The starting design is an 86-residue minibinder that lays a three-stranded sheet and a trailing loop against the ribonuclease P protein component from Chloroflexota.

Target: MKKELRIRKPLDFSHVYTNGRSWVNGLLVLKALHVDNSHESRFGFTVARRTGNTVVRNTVKRRLRESVRHTLVKDGWDMIFVARQKAAVVSYQELRDAVQSILSKANLLTIDRQEKT

Starting design: QEEEEEDEELIEENPELFLALFRLALELARREHANSDEDDFFVFFPLPDPDGESIVIIFYFRINPNGDAEFSFDIVDAADDEEEEQ

Predicted starting complex, target first:
Amino acid sequence: MKKELRIRKPLDFSHVYTNGRSWVNGLLVLKALHVDNSHESRFGFTVARRTGNTVVRNTVKRRLRESVRHTLVKDGWDMIFVARQKAAVVSYQELRDAVQSILSKANLLTIDRQEKT
Amino acid sequence: QEEEEEDEELIEENPELFLALFRLALELARREHANSDEDDFFVFFPLPDPDGESIVIIFYFRINPNGDAEFSFDIVDAADDEEEEQ
Repeated sequence: MKKELRIRKPLDFSHVYTNGRSWVNGLLVLKALHVDNSHESRFGFTVARRTGNTVVRNTVKRRLRESVRHTLVKDGWDMIFVARQKAAVVSYQELRDAVQSILSKANLLTIDRQEKT
Repeated sequence: QEEEEEDEELIEENPELFLALFRLALELARREHANSDEDDFFVFFPLPDPDGESIVIIFYFRINPNGDAEFSFDIVDAADDEEEEQ
């Protein structure tokens, strides 16, 4: 029934913001907290309010989510991706490259093909 | 217009809170700068909202070699909420 694992509880978001580690590049902020290696990773997506109106922000959020879905990441983490203002004006490929780059900086990429739904 | 007013309204209605958070964030950034070769520092403040929709203020600092600090900030919704239905 669920397509992807998402962080849903406000307290879980707060926990990541308070206790997680941060990485930033020109397009994105990543806040990630290690939870437990035996759990599938969960994801949150948000967009800086100054990026635009609700339509613009939802479009950027959708593109960001799609970019992360196509990326193999380690399990055991709660990860929040924040799209910064410039993310609204770059190509999809540039956004995908930024997702790869920030996850590489965080050492959260995996090449393990044992990842499941 | 209407969307831009949200950021200005927060600052104008709570200037004392914003200044307190900025001062704390800058102090934290300067401490990290003293212990790091990095030039960029980021500080996050999740803030509760009575309507149940929390925000996070993110401060970005760049501390230049001459000691000048540049800053900017973003305000984001803390939780991911799907608004579009199709």

The binder's first two strands cover target Y17, V24 and V29. Its third strand makes backbone hydrogen bonds along target T46 to R50, and its acidic loop reaches F13, R6, K61 and R65. All structures and binding effects here are computed, not measured.

## Trial 1

F42L+V76A+A78L+E83D is a better predicted binder and becomes the reference. On the binder's first strand, L42 extends its reach from target V24 to S22 and V29. In the loop, L78 rests against target F13 and Y17, where alanine offered a backbone hydrogen bond, and D83 gains salt bridges to R62 and R65. A76 only grazes a surface that valine pressed against. Added hydrophobic cover and charge pairing may both help, but no swap is isolated.

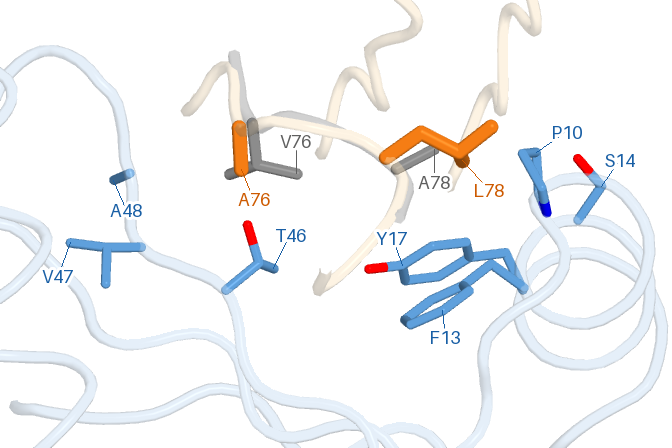
V76A and A78L near target F13, Y17 and T46, with old side chains gray, new ones orange and target residues blue. These views use one predicted model apiece and draw its polar contacts as dashes; only those that persist from model to model count as bonds in the text.

## Trial 2

E5L+I58R+D83K gives a large predicted loss, and the binder cannot be placed reliably. I58R puts a charge where isoleucine met target V82, while D83K reverses the charge that paired with R62 and R65. Either could be responsible.

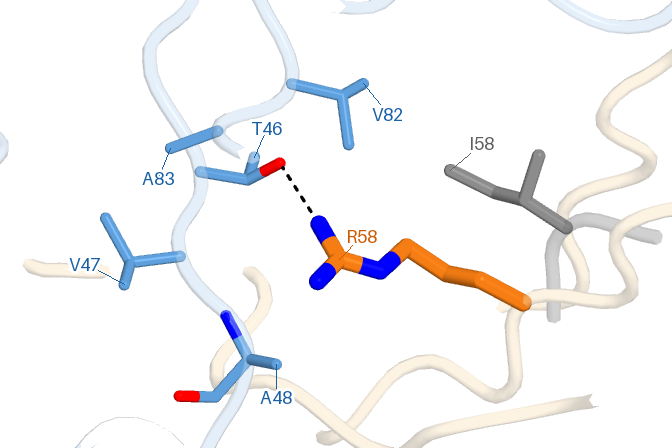
I58R near target T46, A48 and V82.

## Trial 3

E53K+E82D leaves predicted binding about level, so the reference stays. Binder position 53 gives up its salt bridge to target R49, which appears dispensable. Neither acid at loop position 82 holds a steady contact.

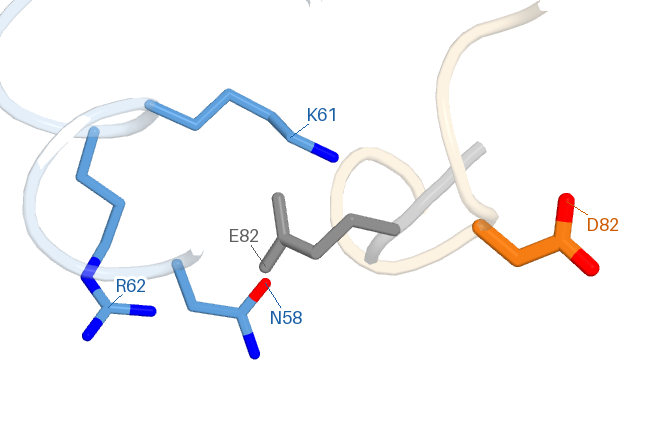
E82D near target N58, K61 and R62.

## Trial 4

I55D+I58Y+S72D is a far poorer predicted binder. The new aspartates pair with target R49 and R50, while binder position 58 trades V82 for A48, and F44, E53 and Y60 lose contacts. Tyrosine may be too bulky there, or aspartate, a poor strand former, may unsettle the sheet.

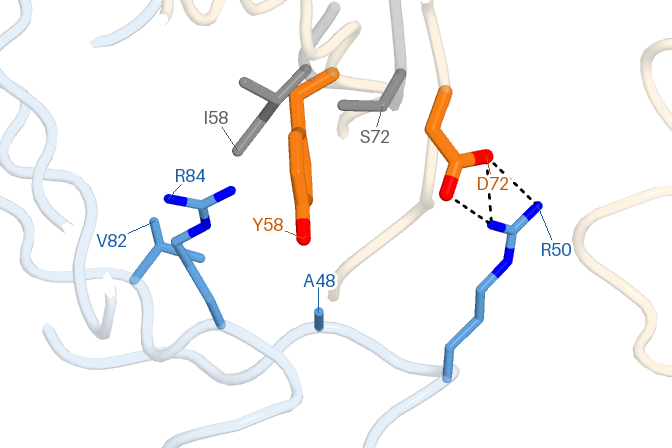
I58Y and S72D with target A48, R50, V82 and R84.

## Trial 5

F44I+D74E brings a predicted loss. Binder I44 keeps target Y17 and K31 but misses S22 and V29, which the ring covered, and neighboring L42 loses S22 and V24. The longer E74 adds a hydrogen bond to the target's Q85 backbone, apparently too little to offset the thinner packing.

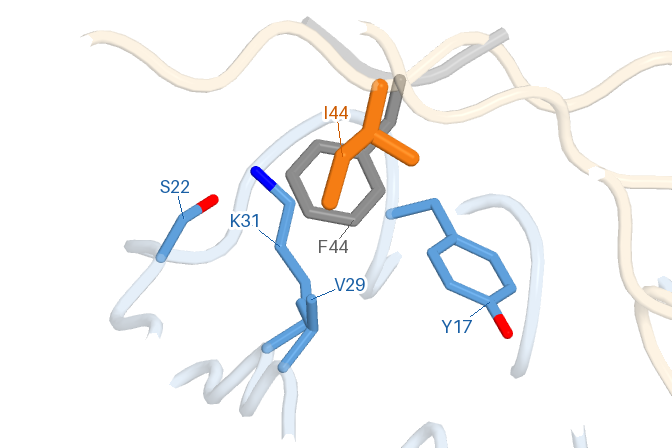
F44I among target Y17, S22, V29 and K31.

## Trial 6

With L42R+Y60R+L78I+E82V, the predicted loss is large, and no dependable arrangement emerges. Binder L42 and Y60 both covered target V24 and V29. Arginines probably suit that nonpolar patch badly, especially with positive R84 nearby, though the loop swaps may contribute.

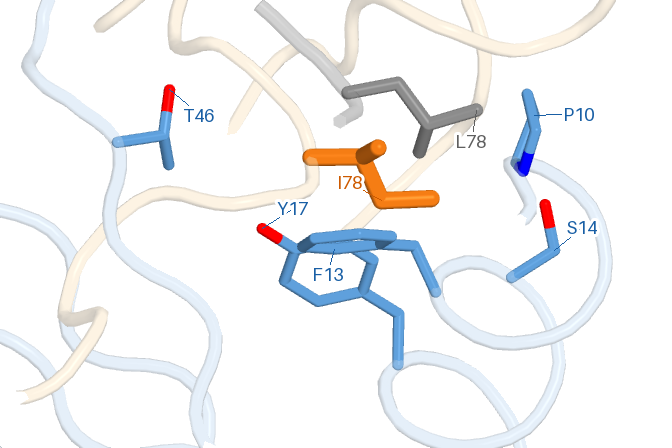
L78I near target F13 and Y17, with the variant laid onto the earlier design's pose.

## Trial 7

V43I+F73L+A76T+L78Y is a poorer predicted binder. Binder T76 adds hydrogen bonds to target T46 and V47, and Y78 spreads onto P10 and S14. Elsewhere, binder P46, Y60 and D74 lose contacts, so the larger side chains may gain locally at the expense of the wider fit.

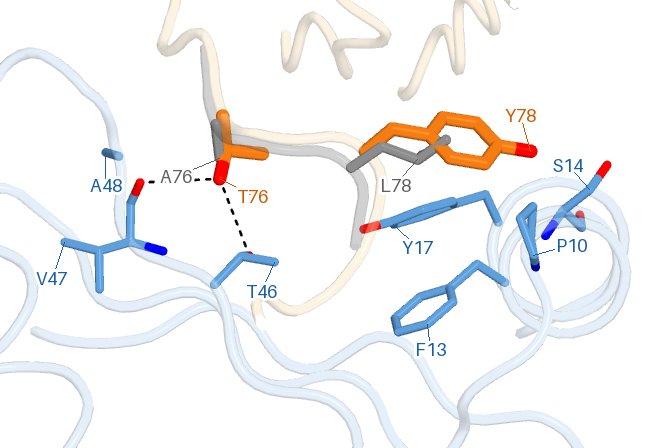
L78Y and A76T with target F13, S14, Y17, T46 and V47.

## Trial 8

E9R+I75V+E84Q makes little predicted difference. Binder V75 keeps isoleucine's hydrogen bond to target R49, which runs between backbones and needs no particular side chain. Positions 9 and 84 have little or no contact before or after.

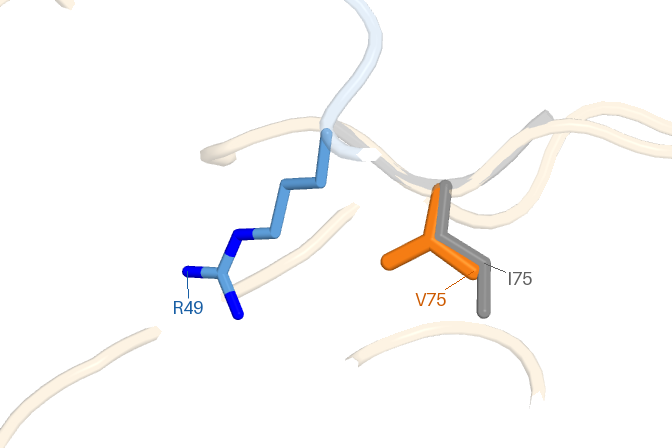
I75V beside target R49.

## Trial 9

After F73L+D80N+E84L+Q86W, predicted binding is essentially unchanged. Binder N80 has only a hydrogen bond to target K61, where aspartate paired with R6 and K61 and touched F13 and F45. Meanwhile L84 and W86 settle against target P10, and D83 pairs with R6, possibly compensating.

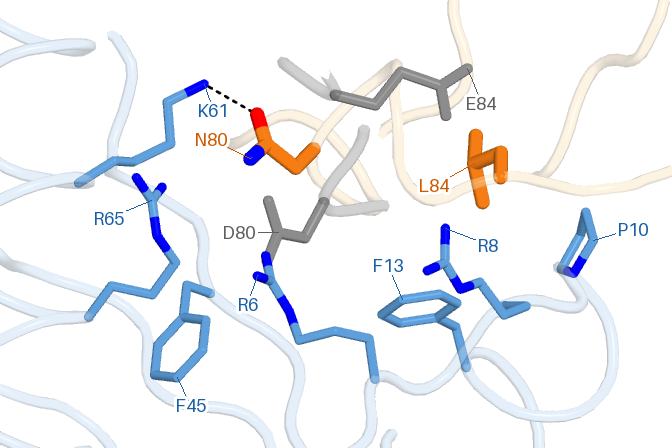
D80N and E84L with target R6, P10, F13, F45 and K61.

## Trial 10

P48S+L78D+D80E produces a predicted loss, and the binder shifts position. D78 loses leucine's packing against target F13 and Y17, an aromatic surface unlikely to welcome a carboxylate. E80 preserves the charge but not the salt bridges, and merely brushes target N58.

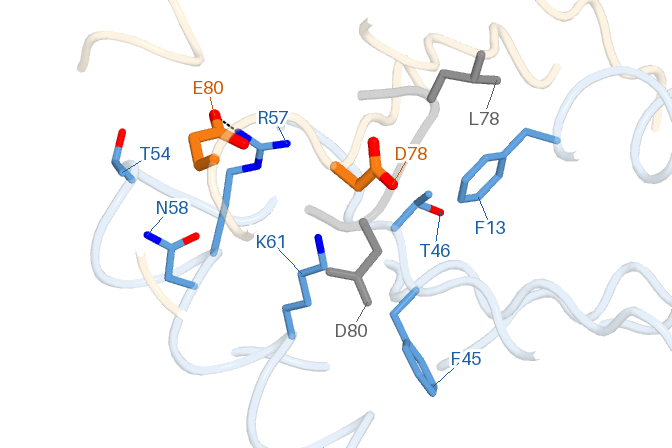
D80E and L78D near target F13, F45, N58 and K61, with the old binder laid onto the new pose.

## Trial 11

D7Y+F44Y+A79V yields a poorer predicted binder. Binder Y44 keeps the ring's contacts and adds a hydrogen bond to target S22, while V79 reaches P10 as well as F13. Binder L42, Y60 and D74 lose contacts, but they do so in trial 9 too, leaving the result unexplained.

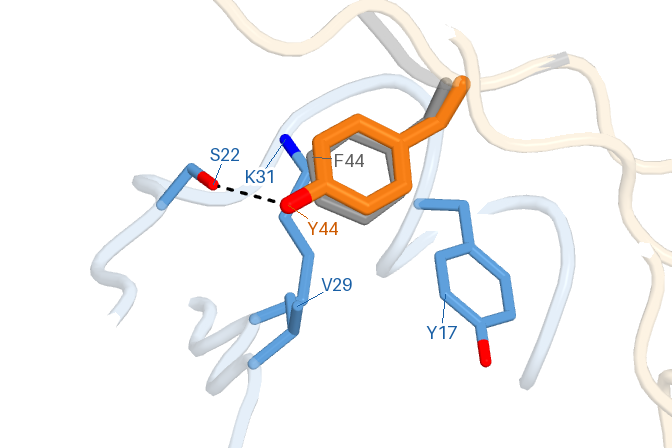
F44Y with target Y17, S22, V29 and K31.

## Trial 12

E6D+D80S is about neutral for predicted binding. Binder S80 retains the hydrogen bond to the target's F45 backbone but lacks the salt bridges to R6 and K61, again suggesting that this charge is optional. Position 6 stays peripheral.

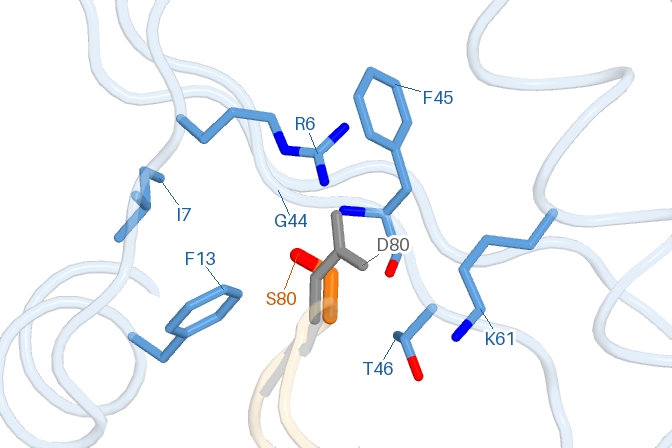
D80S near target R6, G44, F45 and K61.

## Trial 13

A predicted loss follows V56L+F73M. Binder L56 meets target Y17 as valine did, and position 73 still only skims R50. Binder Y60 loses V24 and D74 loses its R84 salt bridge, but the contacts offer no clear cause.

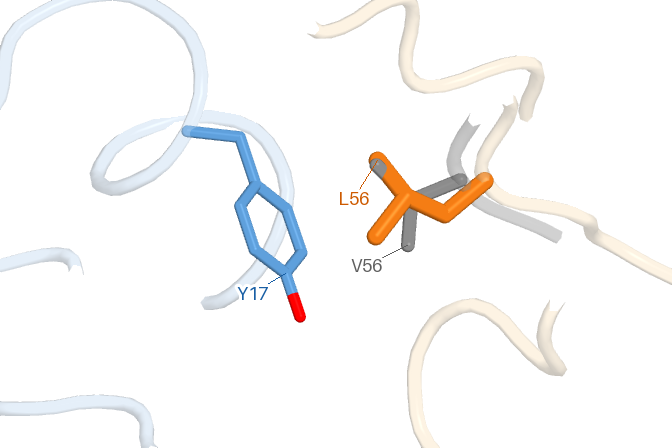
V56L beside target Y17.

## Trial 14

I55Q+A76W is a far poorer predicted binder, with no trustworthy placement. Binder A76 sat close to target T46 through R49 and V82, so tryptophan plausibly pries the strands apart. Losing the strand-favoring isoleucine at 55 may also matter.

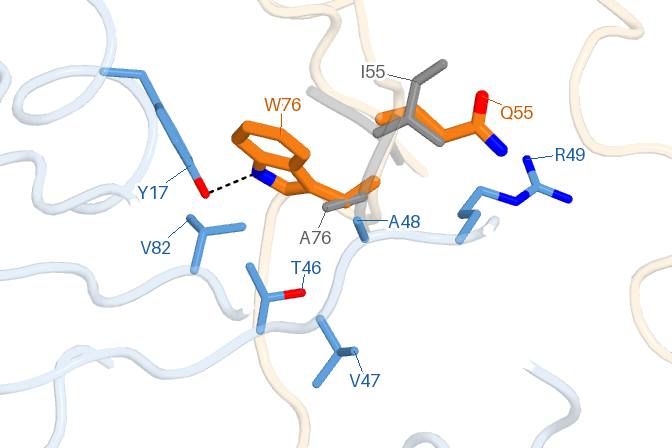
A76W and I55Q near target T46, A48, R49 and V82.

## Trial 15

E5R+F44Y+A79V results in a predicted loss. Binder R5 has no steady contact, Y44 keeps phenylalanine's partners, V79 adds target P10, and L42 loses S22. Together with trial 11, this casts suspicion on F44Y or A79V without separating them.

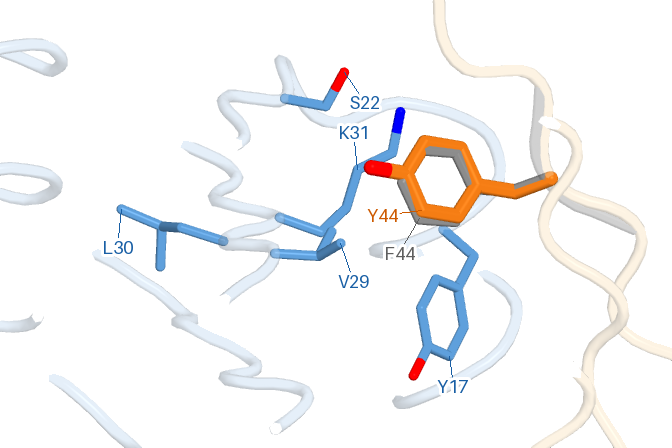
F44Y near target Y17, S22, V29, L30 and K31.

## Trial 16

F73L+D77P gives a predicted gain and becomes the reference. Binder P77 drops aspartate's salt bridge to target R49 but keeps the backbone hydrogen bond to T46, and helix residue E3 now lies against R49, R50 and G52. Proline may usefully stiffen the end of the third strand. L73 only grazes target R50, as phenylalanine did, though its share is not isolated.

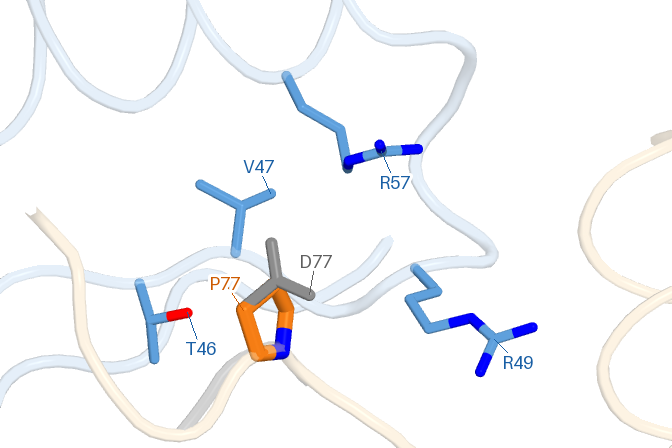
D77P with target T46, V47, R49 and R57.

## Trial 17

D40T+D49L+S54R is a better predicted binder and is carried forward as the reference. Binder R54 reaches target P10, where serine had no steady contact, and L78 gains a backbone hydrogen bond to Y17. T40 just brushes target V24, and L49 has no steady partner. Arginine's long side chain may help through packing.

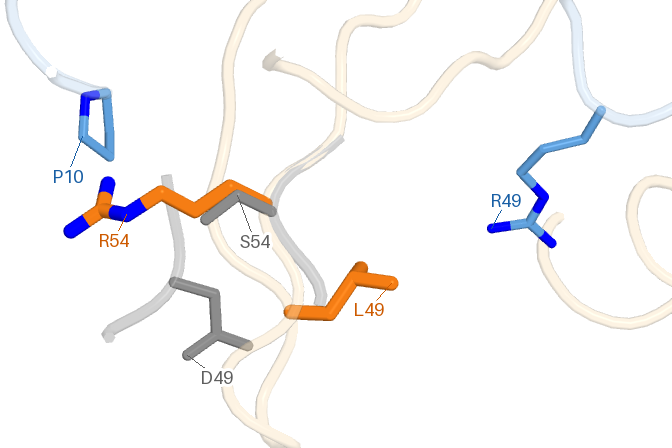
S54R and D49L with target P10 and R49.

## Trial 18

D7Q+R54S ends in a predicted loss. Binder Q7 loses aspartate's packing and salt bridge with target R49, while S54 gives up P10. The hydrogen bonds from binder E4 to Q85 and L78 to Y17 also disappear. Either swap could account for the decline.

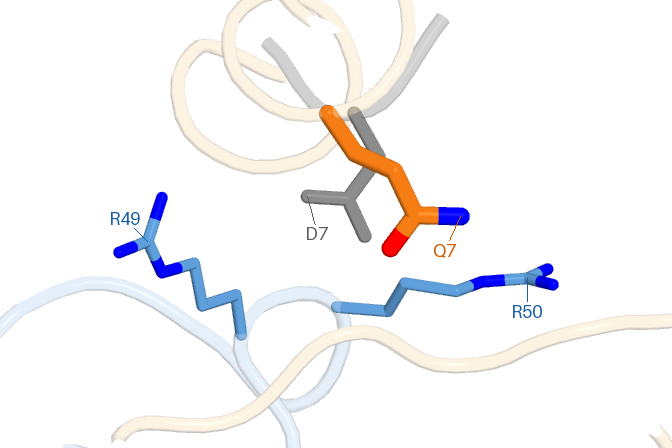
D7Q near target R49 and R50.

## Final design

The best design is the reference from trial 17, a far better predicted binder than the start, with a confidently modelled interface. It carries D40T+F42L+D49L+S54R+F73L+V76A+D77P+A78L+E83D.

Final sequence: QEEEEEDEELIEENPELFLALFRLALELARREHANSDEDTFLVFFPLPLPDGERIVIIFYFRINPNGDAEFSLDIAPLADDEDEEQ

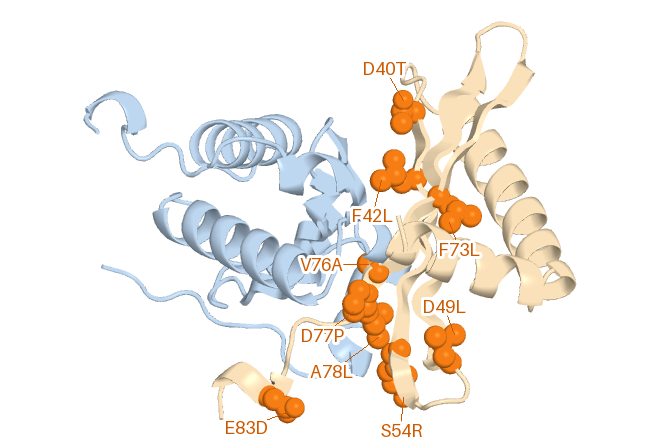
The final complex, with the target pale blue, the binder pale orange and side chains that differ from the start as orange spheres.

## What the predictions favor

Because swaps come in groups, preferences at single positions are inferences. The predictions favor a largely nonpolar sheet face: binder L42, F44 and Y60 over the target patch around V24 and V29, P46 and V56 against Y17, and I58 against V82. In the loop, L78 and A79 suit the surface around target F13.

Along the third strand, they favor a small residue at 76, flanked by backbone hydrogen bonds from positions 75 and 77, with proline fitting at 77. At the rim, the best design has an acid at 7 for target R49 and a long side chain at 54 for P10. The charges at binder 53 and 80 seem replaceable.

The predictions argue against charge at binder 42, 58, 60 or 78, bulk at 76, losing the ring at 44, and combining F44Y with A79V. Although this target is rich in arginine, extra salt bridges and hydrogen bonds do not appear to make up for disturbed nonpolar packing.